# Mutating a minibinder against a DUF1871 family protein

The target was a DUF1871 family protein from Chengkuizengella.

Target sequence: MDKKLNILTEIINEWDPANLFPDAPENEYGSEISSIIEILYNVNTPTELAREIQSIFNKAFSWDFNEDHFIIISNKIWSQMK

Starting minibinder: MSFEEVLNILREKKGKLRPSVIVKYLRELEEDVPEEYRPKIDKIIFQVKQGLLTDDEIEEKVKELQ

Every structure and outcome here was computed, not measured in an assay.

## 1. K16→L/S20→Y

Binder loop residue K16 had no lasting contact, while S20, in helix 2, lay against target L20 and E28 and hydrogen-bonded to the latter. Modelled with the target, the mutant was seemingly a much stronger binder and became the running best.

L16 grazed target S62, and Y20 spread across target D23, A24, P25 and E28. The ring's broader coverage may have outweighed the lost hydrogen bonds, S20's and one from binder K24 to the target A18 backbone, though neither mutation was tested alone.

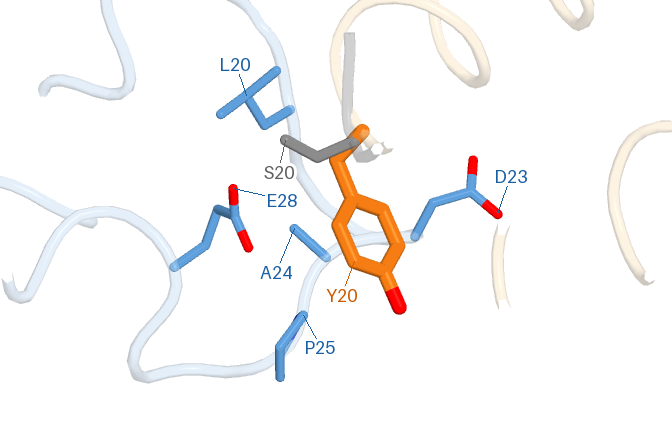
S20→Y, with the old side chain gray, the new one orange, and target L20, D23, A24, P25 and E28 blue. In every panel, a dashed line is a polar contact in that particular model; some don't hold up in repeat predictions, and the text doesn't count them.

## 2. L16→M/R27→I

Binder L16 grazed target S62, and R27, in helix 2, formed a salt bridge with target D23. In this mutant, predicted binding was greatly diminished.

M16 rested more fully on S62, but I27 met D23 without a charge, and binder V23 and K49 lost their packing there. Replacing a carboxylate's charged partner with hydrocarbon was a plausible cost.

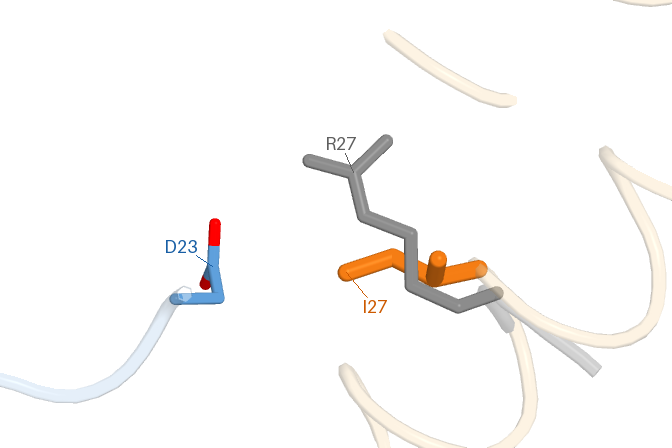
R27→I beside target D23.

## 3. R27→N

Binder R27, salt-bridged to target D23, was mutated alone. The change was predicted to hurt binding badly.

N27 hydrogen-bonded to D23, but a short, neutral amide apparently could not stand in for arginine.

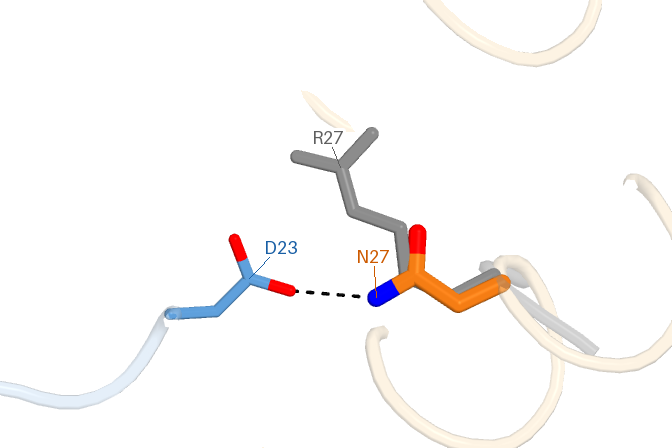
R27→N beside target D23.

## 4. R18→E/Y20→I

Binder loop residue R18 formed salt bridges with target E28 and E32, hydrogen-bonded to the E28 backbone and leaned on target F61. Binder Y20 covered target D23, A24, P25 and E28. The mutant's predicted grip was far looser than the running best's.

It could not be placed reliably, leaving its contacts unknown. Glutamate would probably repel the target's glutamates, and isoleucine offered less surface than tyrosine.

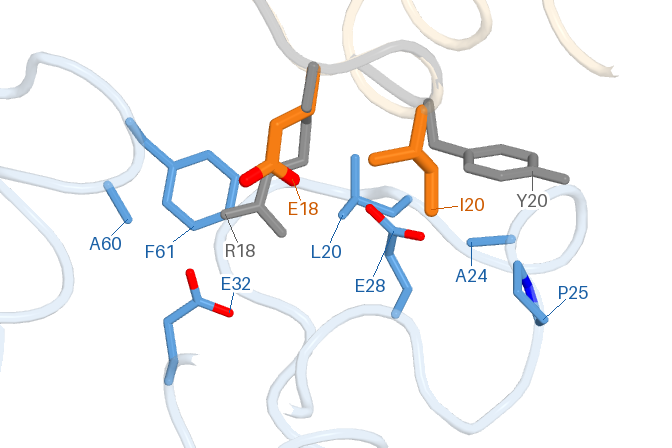
R18→E/Y20→I laid onto the earlier design's pose, with target L20, A24, P25, E28, E32, A60 and F61.

## 5. R18→Y/K24→V

Binder R18 engaged target E28, E32 and F61, while K24, in helix 2, rested against target N19. The modelled mutant appeared to be a much weaker binder.

Its position on the target was uncertain. Both mutations removed positive charge facing an acidic surface, a likely handicap.

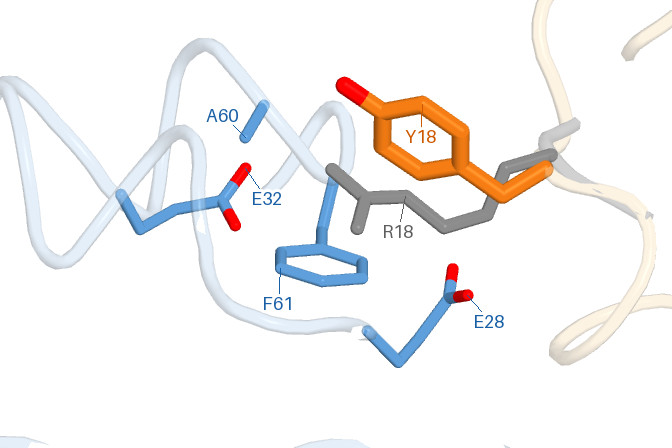
R18→Y laid onto the earlier design's pose, with target E28, E32, A60 and F61.

## 6. F46→E

F46, in binder helix 3, made no persistent contact with the target. Predicted binding was enhanced, and the mutant became the running best.

E46 did not engage the target either, so the contacts did not explain the gain.

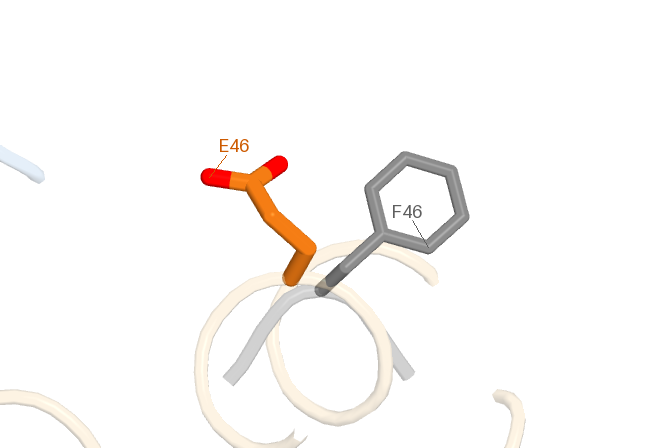
F46→E, with no target residue near enough to draw.

## 7. V48→I/D55→E

Neither V48, in binder helix 3, nor D55, in helix 4, consistently touched the target. The change helped predicted binding, and both mutations joined the running best.

The new residues also stayed off the interface. An indirect effect on the binder's helices was conceivable, but the contacts offered no explanation.

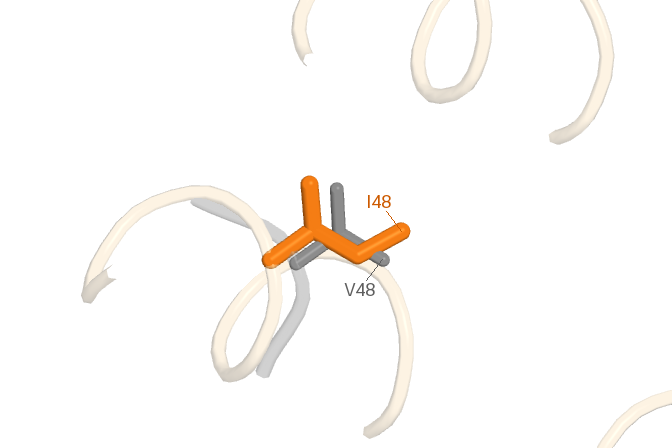
V48→I, with no target residue near enough to draw.

## 8. L16→I/V23→M

Binder L16 brushed target S62, and V23, in helix 2, sat against target D23. The mutant's computed grip was much looser than before.

I16 and M23 kept those contacts, but binder K49, in helix 3, lost both its packing and its salt bridge with D23. The longer methionine may have crowded the lysine out.

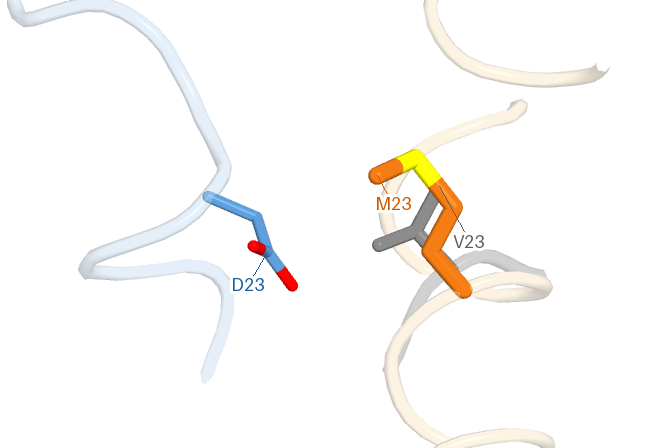
V23→M beside target D23.

## 9. Y20→M/V23→Y

Binder Y20 and V23 both touched target D23, with Y20 extending over target A24, P25 and E28. In the modelled complex, the mutant seemed a far weaker binder.

No dependable arrangement emerged. Losing the flat ring at position 20, adding bulk at 23, or both could have spoiled the fit.

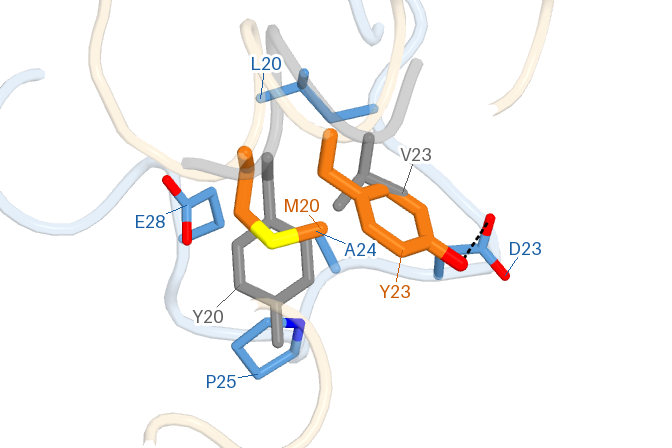
Y20→M/V23→Y with target L20, D23, A24, P25 and E28.

## 10. L16→T/Y20→S

Binder L16 skimmed target S62, and Y20 lay across target D23, A24, P25 and E28. Predicted binding was sharply diminished in this mutant.

T16 lost touch with S62, while the restored serine regained its contacts with target L20 and E28, including the hydrogen bond. This suggested that broad aromatic packing was worth more than that bond, although T16 may have shared the blame.

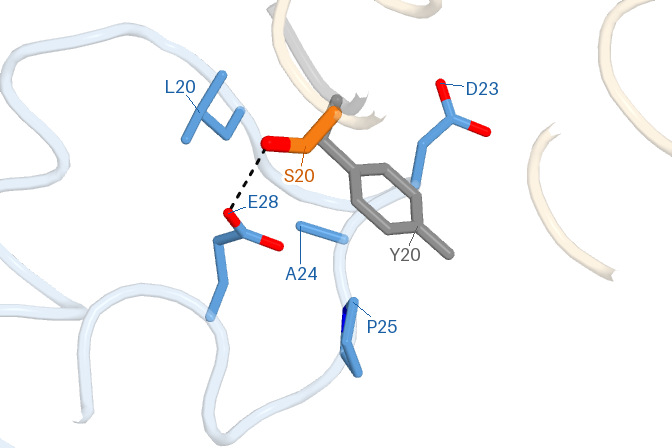
Y20→S with target L20, D23, A24, P25 and E28.

## 11. R27→K

In the running best, binder R27 both pressed against target D23 and formed a salt bridge with it. The change severely hurt computed binding.

K27 kept the salt bridge but not the packing. Charge alone therefore seemed insufficient; arginine's longer reach and flat guanidinium group probably mattered too.

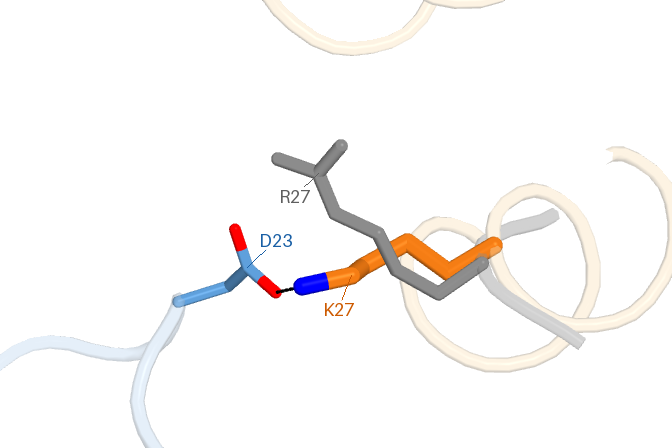
R27→K beside target D23.

## 12. K13→Y/L16→T

K13, in binder helix 1, and L16 each made glancing contact with target S62. The mutant's predicted grip was looser than the running best's.

Neither replacement held a contact, hinting that these light touches had value. The loss was smaller than in mutant 10, which also carried T16, consistent with an extra cost there from removing Y20.

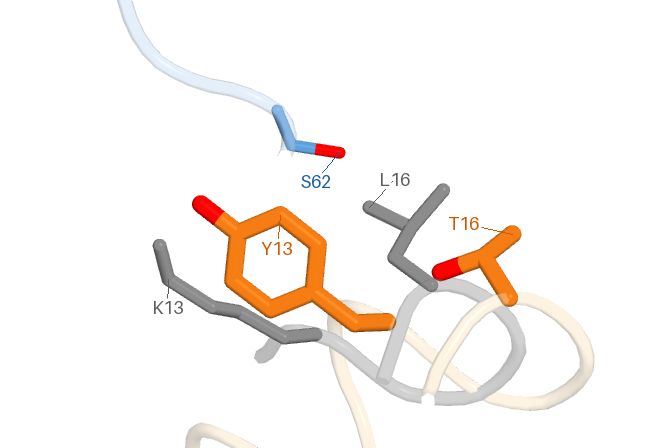
K13→Y/L16→T with target S62.

## 13. R18→Y/K24→R

Binder R18 paired with target E28 and E32 and touched F61, while binder K24 met target N19. As modelled, the mutant was seemingly a much weaker binder.

Its placement was unresolved. Unlike mutant 5, it kept a positive charge at position 24, so the shared loss of R18 was the likelier cause in both.

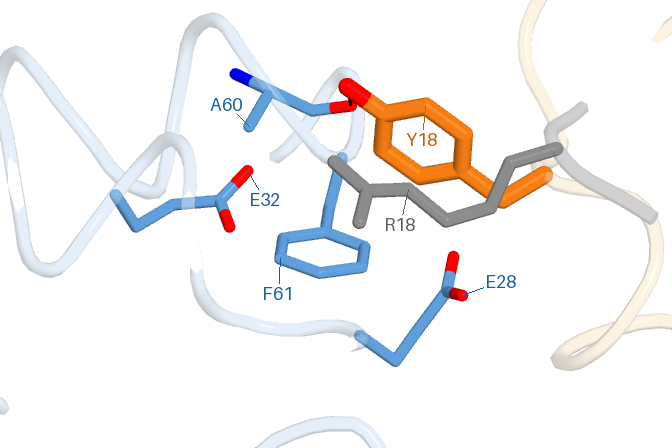
R18→Y with target E28, E32, A60 and F61.

## 14. K24→Q/Q47→E

Binder K24 lay against target N19, and Q47, in helix 3, had no regular target partner. For this mutant, computed binding was greatly diminished.

Q24 still met N19 and E47 gained no partner, so the contacts left the drop unexplained. Both mutations made the binder more negative, possibly unfavorable near an acidic site, although F46→E had shown that added negative charge was not always penalized.

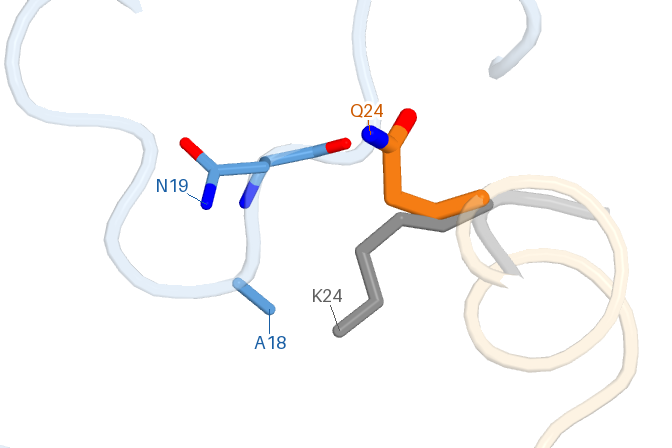
K24→Q with target A18 and N19.

## 15. R27→Q

Binder R27 held target D23 through packing and a salt bridge. The change was predicted to hurt binding heavily.

The mutant had no trustworthy placement. Glutamine lacked arginine's charge and reach, and its result, alongside those of isoleucine, asparagine and lysine, suggested that both charge and shape counted here.

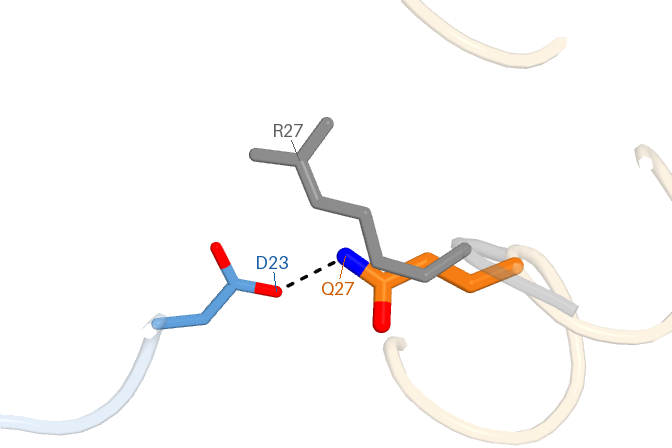
R27→Q with target D23.

## 16. I45→M/K49→M

In binder helix 3, I45 just reached target D23, while K49 lay against it and formed a salt bridge. The mutant's modelled grip was far looser than before.

M45 lost the light contact, and M49 kept the packing without the charge pair. The missing salt bridge was the likelier cause, echoing mutant 8.

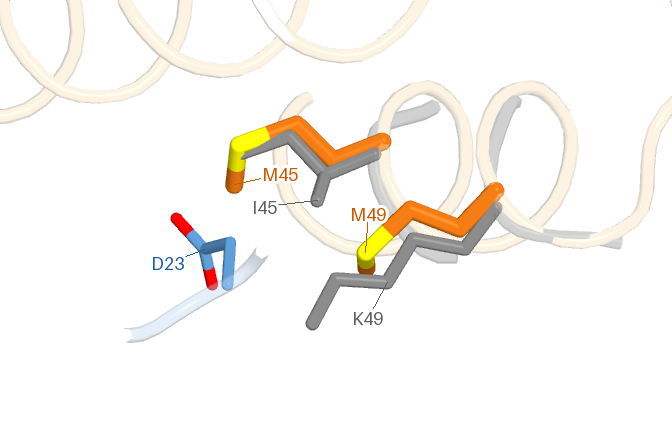
I45→M/K49→M with target D23.

## 17. V21→T/R27→K

V21, in binder helix 2, nestled against target F61, and binder R27 engaged target D23. Modelled in the complex, the mutant looked a much weaker binder.

T21 only brushed target L20 and F61, and K27 again kept just the salt bridge. Polar threonine may have suited the aromatic ring poorly, but R27→K alone had caused a large predicted loss, so the effect of V21→T remained unclear.

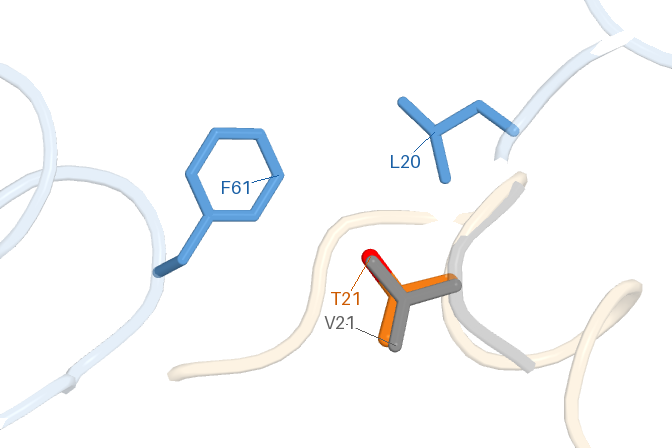
V21→T with target L20 and F61.

## The overall best and what the predictions favored

The best design was mutant 7, carrying K16→L/S20→Y/F46→E/V48→I/D55→E. It was predicted to bind far better than the start, with a confidently modelled interface.

Final minibinder: MSFEEVLNILREKKGLLRPYVIVKYLRELEEDVPEEYRPKIDKIIEQIKQGLLTEDEIEEKVKELQ

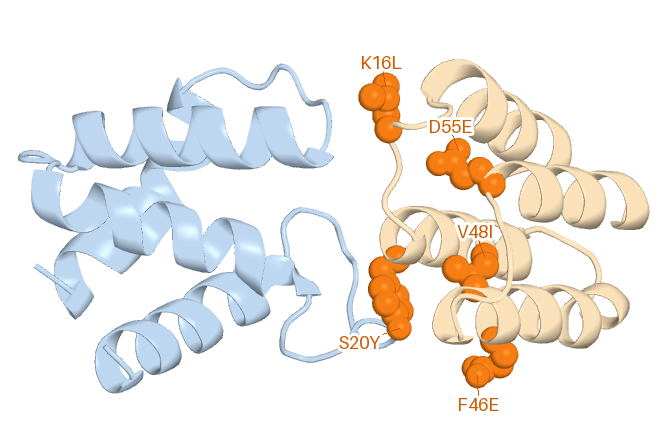
The final complex, with the target pale blue, the binder pale orange, and side chains that differ from the start as orange spheres.

The predictions favored positive side chains facing the target's acidic residues: binder R18 at target E28 and E32, and binder R27 and K49 at target D23. The case for arginine at 27 was clearest, since single mutations tested it. Around these charges, the favored binder had an aromatic Y20 across target D23, A24, P25 and E28, compact hydrophobic V21 and V23 against target F61 and D23 respectively, K24 against target N19, and L16 near target S62. Those preferences rested on paired mutations, and the gains away from the interface remained unexplained.

The predictions argued against neutralizing or reversing the binder's interface charges, substituting even lysine for R27, giving up the ring at position 20, or adding bulk at position 23.